The nanobody covered a mostly helical surface of interleukin-15, where acidic and polar side chains lay among hydrophobic ones. All structures and outcomes described here were computed, by predicting each complex and scoring its interface, and none was measured.

Target sequence: NWQYVINDLKTIEHLIQSIHMDATLYTEGDAHPNCKVTAMQCFLLELRVILHESKNAAIYEIIENLTMLANSNLSSIENKTELGCKECEELEEKSIKEFLKSFVHIVKMFINTS

Starting nanobody: EVQLVESGGGLVQPGGSLRLSCAASGFTSSIYFMGWFRQAPGQEREFVALINIDRDLTDYEDSAKGRFTISRDNAKNTVYLQMNSLKPEDTGVYFCAAISFDRASGSSFLYWGQGTQVTVSS

Predicted starting complex, target first:
């Protein structure tokens, strides 16, 4: 259920507010609907940067849970391969706060089209 | 019904100490983390301290390190925040938080208490 991914992201947003992080993250700011799966995969891959930059045990556990939930939901989609989408490293780099906001937005796209 | 009940807030002079308590009840899923956030007027709610209920693992925001100590009493389902060397910038409403995981759904849930006021003023 994609709503549970939203719950995990909101918890991370609360935890990172007082954590000092200099890292910038590849972020799809305006994903085309035909590239939503590609964008989701890029967001999930980039979560590993937050894990490496954070020393918070709760963030680690939530990222692991979030990744498992998102991958499970993605595996249930029997759609064709997405073509013409940007590679993850071609995306604009944004702050962790902007990254998480965009991440929530892409998940809502999945909720609205399911 | 899930409840987090805070106590121990109050008015204290700079350099003083307070001990906050938060008792958890009504959870049917395992509580994984408990901790404290604070909110000053006009500010976002800010992480202060968190403790893993099963392991002796604690995290603190930078300004709390060395001054605040989070601890737990699992028999009472209660966490404490000992706040020493309090400063005016510590003023705010302190909210207890709990992160619970539901193994059936695989989801985490973040729960909040009602908050307890801490005021550090001369």
């Amino acid at each position: 259920n994609w709503q549970y991914v939203i719950n995990d992201l909101k918890t991370i947003e609360h935890l990172i507010q007082s954590i000092h992080m200099d890292a910038t993250l590849y972020t799809e700011g305006d994903a085309h609907p035909n590239c939503k799966v590609t964008a989701m995969q890029c967001f999930l891959l980039e979560l590993r940067v937050i894990l490496h930059e954070s020393k918070n045990a709760a963030i680690y556990e939530i990222i692991e849970n979030l990744t498992m939930l998102a991958n499970s939901n993605l595996s249930s989609i029997e759609n064709k391969t997405e073509l013409g989408c940007k590679e993850c490293e071609e995306l604009e780099e944004k702050s962790i706060k902007e990254f998480l906001k965009s991440f929530v937005h892409i998940v809502k796209m999945f909720i609205n089209t399911s | 019904e899930v409840q987090l009940v805070e106590s121990g807030g109050g008015l204290v002079q700079p350099g003083g100490s307070l001990r906050l308590s938060c008792a958890a009840s009504g959870f049917t899923s395992s509580i994984y983390f408990m901790g404290w956030f604070r909110q000053a007027p006009g500010q976002e709610r800010e992480f202060v301290a968190l403790i893993n209920i099963d392991r002796d693992l604690t995290d603190y925001e930078d300004s709390a390190k060395g001054r605040f100590t989070i601890s737990r009493d699992n028999a009472k389902n209660t966490v404490y925040l000992q706040m020493n060397s309090l400063k005016p910038e510590d003023t705010g409403v302190y909210f207890c938080a709990a992160i619970s995981f539901d193994r059936a759904s695989g989801s985490s849930f973040l729960y909040w208490g009602q908050g307890t006021q801490v005021t550090v003023s001369s």

Numbering runs sequentially along each chain, with no antibody scheme, and residues belong to the binder unless marked as the target's. At the start, CDR3 lay across target Y4, D8, T11 and H14 and reached target E61 and N65. CDR1 and CDR2 met the area around target A57, while framework aromatics rested against target H14 and L15. Each candidate was made from and compared with the parent sequence, the best design at that point.

The first candidate carried S108->H in CDR3, where serine had hydrogen-bonded to target D8. It scored level with the parent sequence and was set aside. Histidine kept that bond, added a backbone bond to the same residue and lay against target D8, I62 and N65. The site apparently had room for a polar ring, though the added contact brought no benefit.

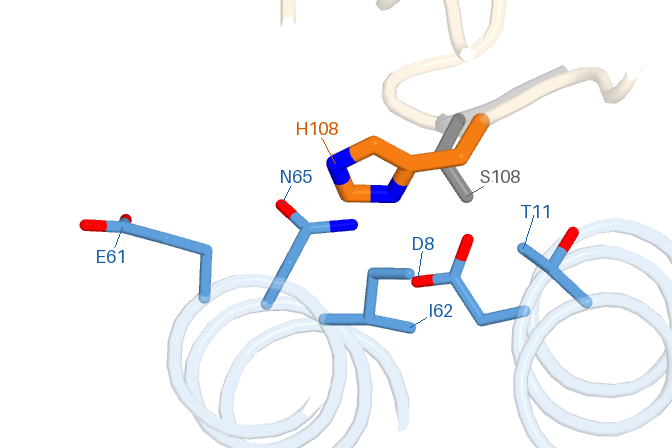
S108->H is shown with target D8, T11, E61, I62 and N65, with the old side chain gray, the new one orange and the target's residues blue. Only one of the repeated predictions is pictured each time, with dashes for its possible hydrogen bonds; the discussion ignores those that don't recur across predictions.

D59->Y in CDR2 was paired with G106->Q in CDR3. The aspartate had hydrogen-bonded to the backbone of target A57, and the glycine backbone to target N65. This candidate probably scored below the parent sequence and was dropped. It could not be placed reliably on the target. Losing the carboxylate or the flexibility of glycine might each have mattered.

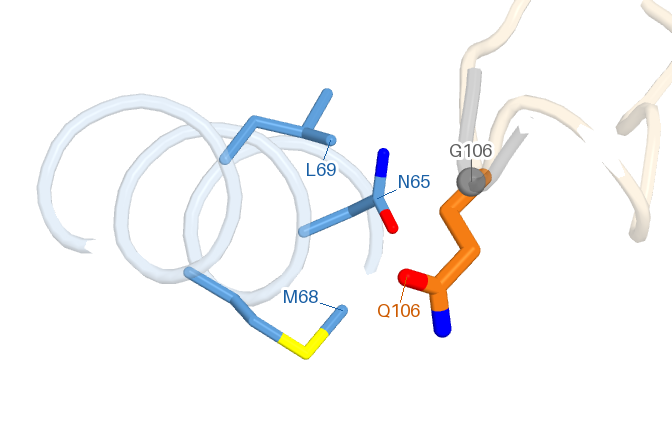
G106->Q is shown beside target N65, M68 and L69.

A104->V and S105->T added branching to neighbouring CDR3 residues, of which only the serine had steadily touched the target, at Y4. Predicted binding was essentially unchanged, and neither edit was kept. Valine found no lasting partner and threonine still leaned on target Y4, suggesting that this stretch tolerated a little more bulk.

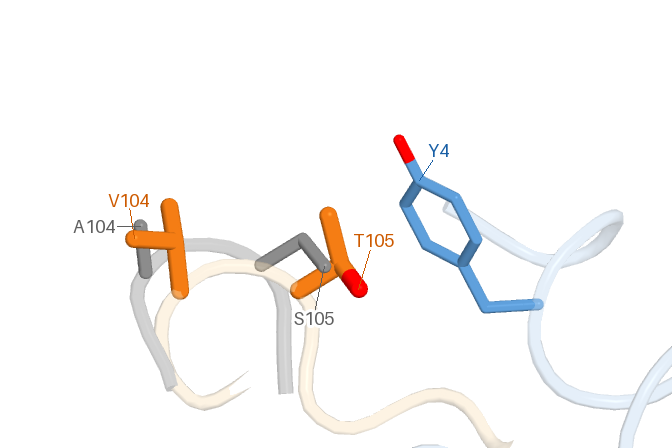
S105->T and A104->V appear with target Y4.

S108->M and L110->H replaced the serine bonded to target D8 and a CDR3 leucine lying against target T11 and H14. The result was expected to be a weaker binder, so the parent sequence stood. No dependable binding geometry emerged. Methionine lacked the serine's hydroxyl and histidine made an aliphatic contact more polar, so either could have been responsible.

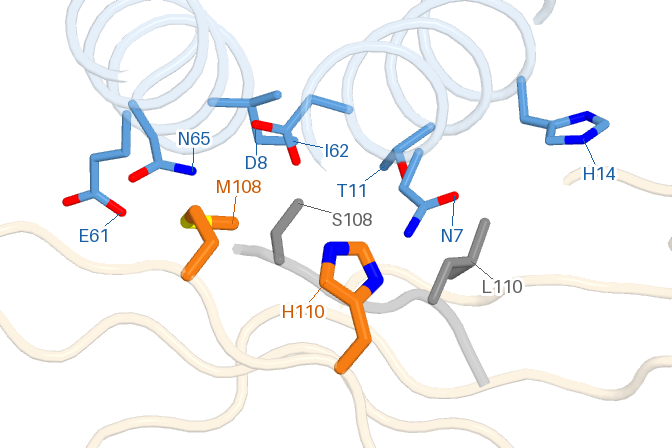
S108->M and L110->H are shown among target N7, D8, T11, H14, E61, I62 and N65.

S105->W put a large aromatic ring where serine had touched target Y4. The candidate scored neither above nor below the parent sequence and was not retained. Tryptophan lay against the same tyrosine, and hydrogen bonds appeared elsewhere, including one from R103 to target N65. With serine, threonine and tryptophan faring alike, side-chain size seemed to matter little here.

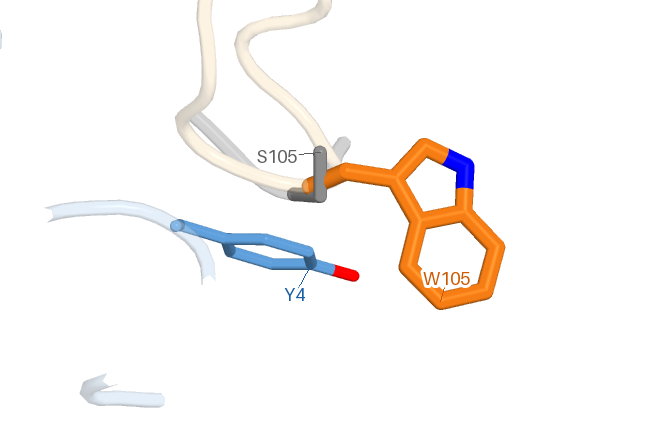
S105->W is drawn next to target Y4.

L110->I moved the branch point of the side chain that had contacted target T11 and H14. It scored slightly above the parent sequence and was carried forward. Isoleucine stayed against target H14 but no longer packed against target T11. Its more restricted shape may have steadied the loop, although the contacts alone did not explain the gain.

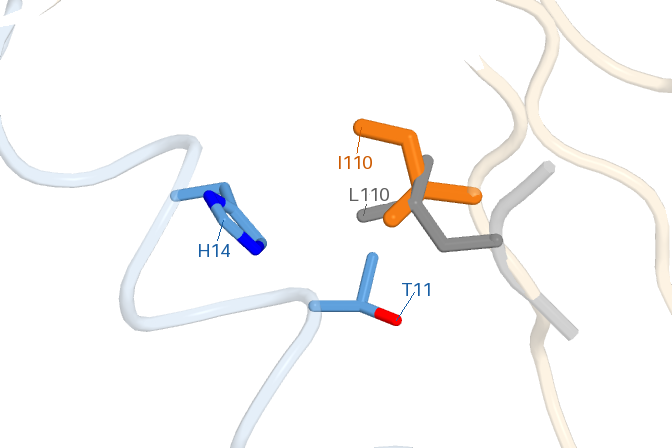
L110->I is shown with target T11 and H14.

Next came S107->T with S108->K. In the new parent sequence, S107 had rested on target Y4 and hydrogen-bonded to its backbone, while S108 had held target D8 through both backbone and side chain. The pair scored far below that parent and was discarded. The complex was too uncertain to assign contacts. Lysine might seem a natural partner for aspartate, but its long chain, or threonine's added methyl, may have disturbed a closely fitted segment.

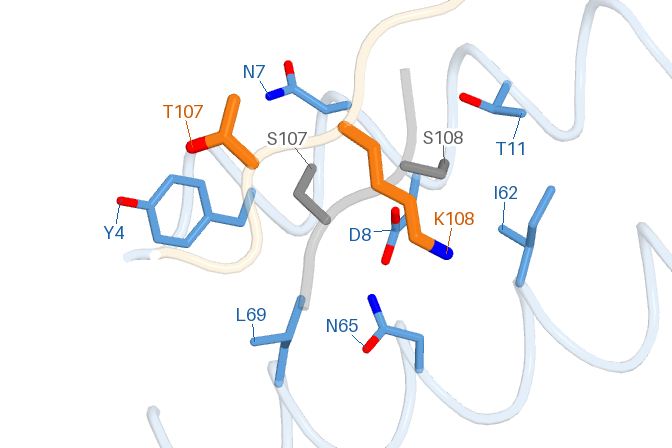
S108->K and S107->T appear among target Y4, N7, D8, T11, I62, N65 and L69.

L57->D in CDR2 and F109->Q in CDR3 made two hydrophobic positions polar. The leucine had no steady partner, and the phenylalanine had only grazed target N7 and T11. Expected binding stayed about the same, as did the parent sequence. Aspartate remained unengaged and glutamine brushed target T11. Framework E44 gained a salt bridge to target K97 while some CDR3 contacts were lost, changes that may have offset each other.

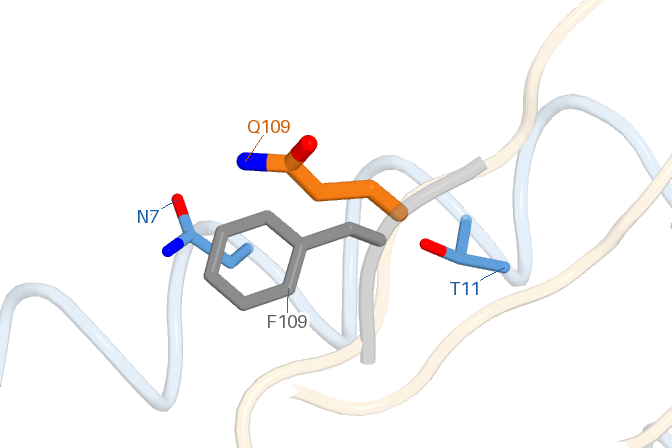
F109->Q is shown beside target N7 and T11.

N52->R and F101->R introduced arginines into CDR2 and CDR3. The asparagine had made no lasting contact, whereas the phenylalanine had lain against target I62 and N65. This candidate scored on a par with the parent sequence and was not adopted. Both arginines formed salt bridges with target E61, and R101 also hydrogen-bonded to target N65. The charge pairing may only have repaid the loss of aromatic packing.

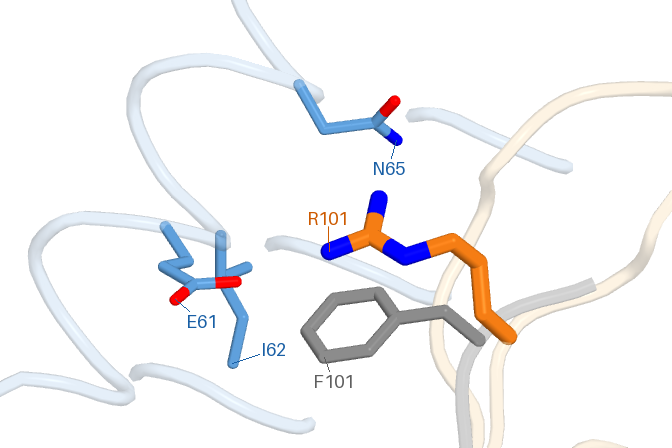
F101->R is drawn with target E61, I62 and N65.

F101->R was then combined with Y32->F in CDR1, again replacing the ring on target I62 and N65 and removing the hydroxyl from a tyrosine that had skimmed target E61. This was expected to be a far stronger binder, and it became the parent sequence. R101 formed a salt bridge with target E61, as did the unedited R55, while F32 lightly touched target E61 and I62. Pairing with the glutamate plausibly helped, but neither edit was tested alone, and the same arginine had brought no net gain alongside N52->R.

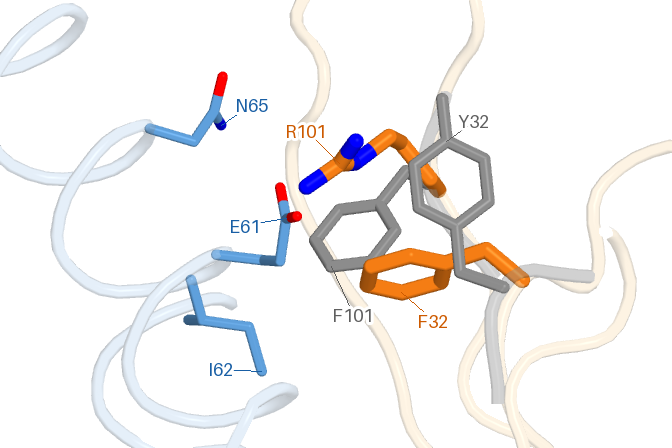
F101->R and Y32->F are shown with target E61, I62 and N65.

N52->R, L57->D and F109->Q were revisited together on this background. N52 had still lacked a partner, L57 had come to rest on target A57, and F109 had just reached target T11. The candidate scored slightly above the parent sequence, and all three edits were kept. R52 took over from R55 in pairing with target E61, D57 made no steady contact, and Q109 remained marginal. R52 may have been the better-placed partner, though its share of the gain could not be separated.

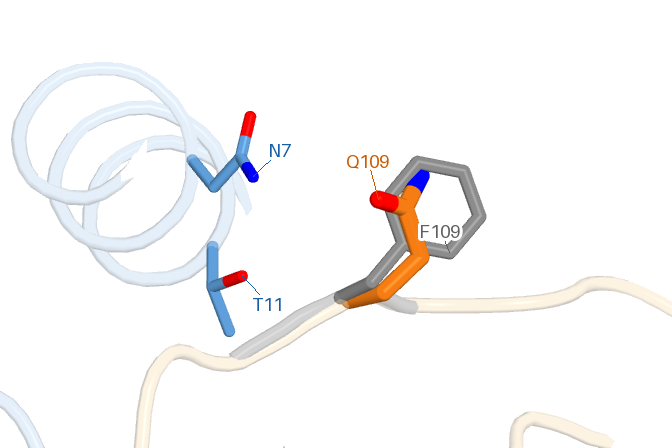
F109->Q appears with target N7 and T11.

I110->T placed a smaller, polar side chain where isoleucine had pressed against target H14. A weaker binder was predicted, so isoleucine stayed. Threonine kept the contact and even hydrogen-bonded to the histidine, but bonds from F47 to target S18, D59 to target A57 and S105 to target N65 disappeared. An aliphatic residue here may have seated the whole nanobody better than a local hydrogen bond could.

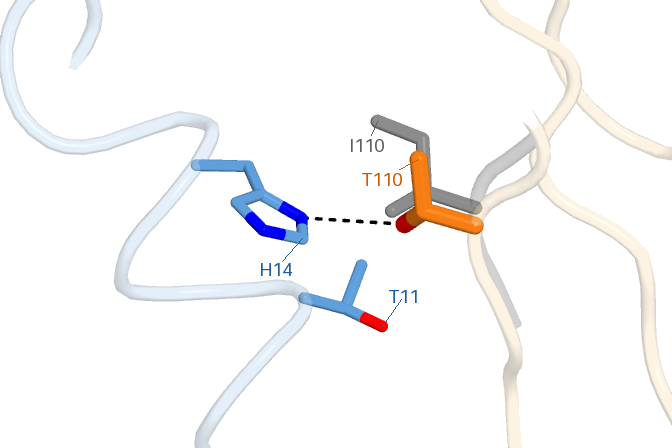
I110->T is shown beside target T11 and H14.

L50->H altered a CDR2 leucine that had made only glancing contact with target L15, N56 and A58. The candidate scored far below the parent sequence and was rejected. Histidine settled against target A58, and D59 traded its bond to the backbone of target A57 for one to target N56. CDR3 also lost hydrogen bonds to target Y4 and N65. The rigid, polar ring probably fitted this space poorly and shifted the binder.

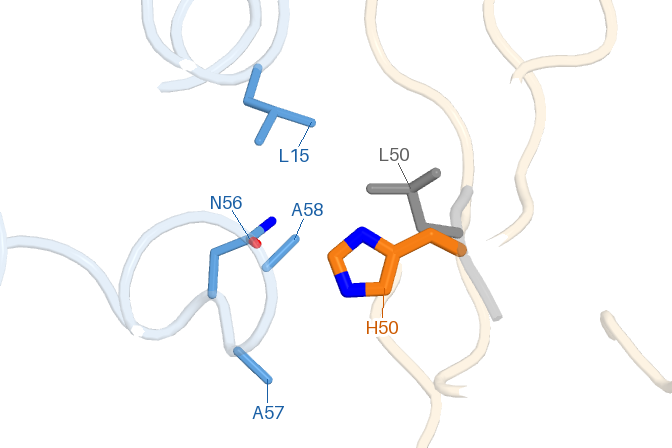
L50->H is drawn among target L15, N56, A57 and A58.

R55->G in CDR2 and S100->T in CDR3 changed residues that had no steady hold on the target in the parent sequence. Together they scored above it, and both were carried forward. Neither new residue engaged the target, although D57 now rested on target A57. The contacts explained little, and an effect on loop shape was one possibility.

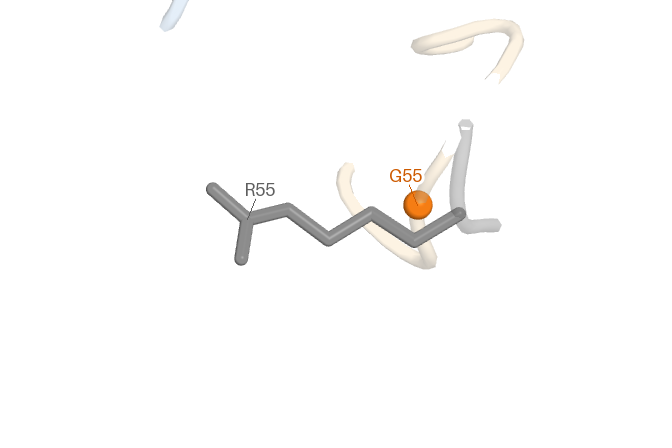
R55->G is shown with no target residue near enough to draw.

S107->L and I110->N replaced the serine that had touched target Y4 and bonded to its backbone, and the isoleucine on target H14. The candidate was expected to be a far weaker binder and went no further. Its position on the target could not be modelled with confidence. Leucine had no hydroxyl to offer, and asparagine, like threonine before it, made position 110 polar, so both edits were plausible causes.

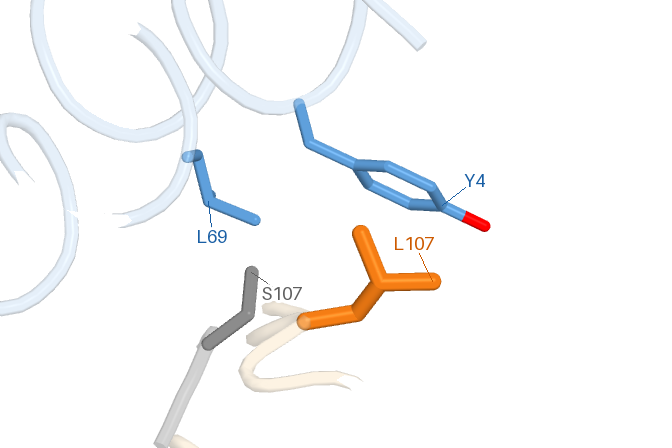
S107->L is shown with target Y4 and L69, with the old binder laid onto the new pose.

D57->L, R101->F and Q109->F restored three starting residues. D57 had touched target A57, R101 had held target E61 by a salt bridge and a hydrogen bond to its backbone, and Q109 had grazed target N7 and T11. The reversion scored far below the parent sequence and was not kept. L57, F101 and F109 lay against target A57, N65 and N7, respectively, and E44 lost its salt bridge to target K97. Removing R101 seemed the likeliest cause, since the other two positions had earlier made little difference, but this candidate did not isolate it.

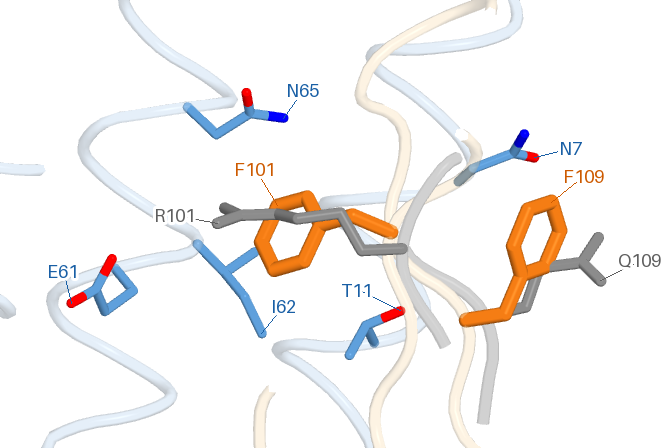
R101->F and Q109->F appear with target N7, T11, E61, I62 and N65.

The best design overall therefore carried Y32->F, N52->R, R55->G, L57->D, S100->T, F101->R, F109->Q and L110->I. It scored far above the starting nanobody, and its interface was predicted with moderate confidence.

Final sequence: EVQLVESGGGLVQPGGSLRLSCAASGFTSSIFFMGWFRQAPGQEREFVALIRIDGDDTDYEDSAKGRFTISRDNAKNTVYLQMNSLKPEDTGVYFCAAITRDRASGSSQIYWGQGTQVTVSS

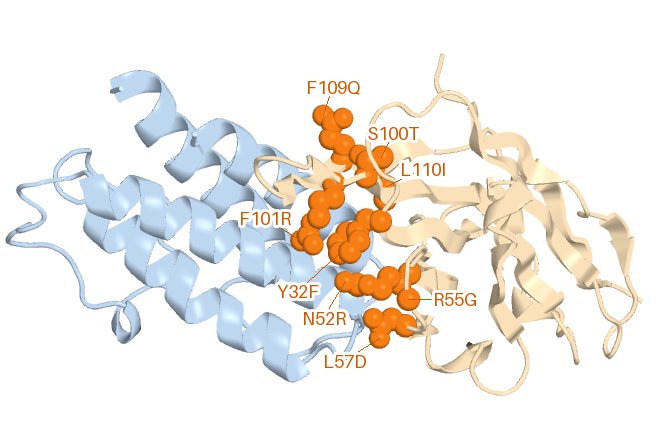
The whole final complex is shown with the target pale blue, the binder pale orange and the side chains that differ from the start as orange spheres.

Taken together, the predictions favored positive charge facing target E61, supplied by R101 and R52 with F32 packed alongside. That support applied to the combination, since the two arginines had gained nothing on an earlier background that still held Y32. Along CDR3, they favored keeping G106, S107 and S108, small residues that hydrogen-bonded to target N65, Y4 and D8. Histidine was tolerated at 108, and position 105 accepted small or large side chains against target Y4.

The predictions also favored aliphatic residues at 110, where isoleucine joined W112 against target H14, and at 50, despite leucine's light contact there. The remaining interface included F33 and D59 around target A57, I99 on target T11 and L15, the F47 backbone at target S18, and E44 paired with target K97, though none of these was edited alone. The clearest things to avoid were histidine at 50 and a polar residue at 110. On the less direct evidence of paired edits, the predictions also disfavored larger residues at 106 and 107, long flexible ones at 108, and tyrosine in place of D59.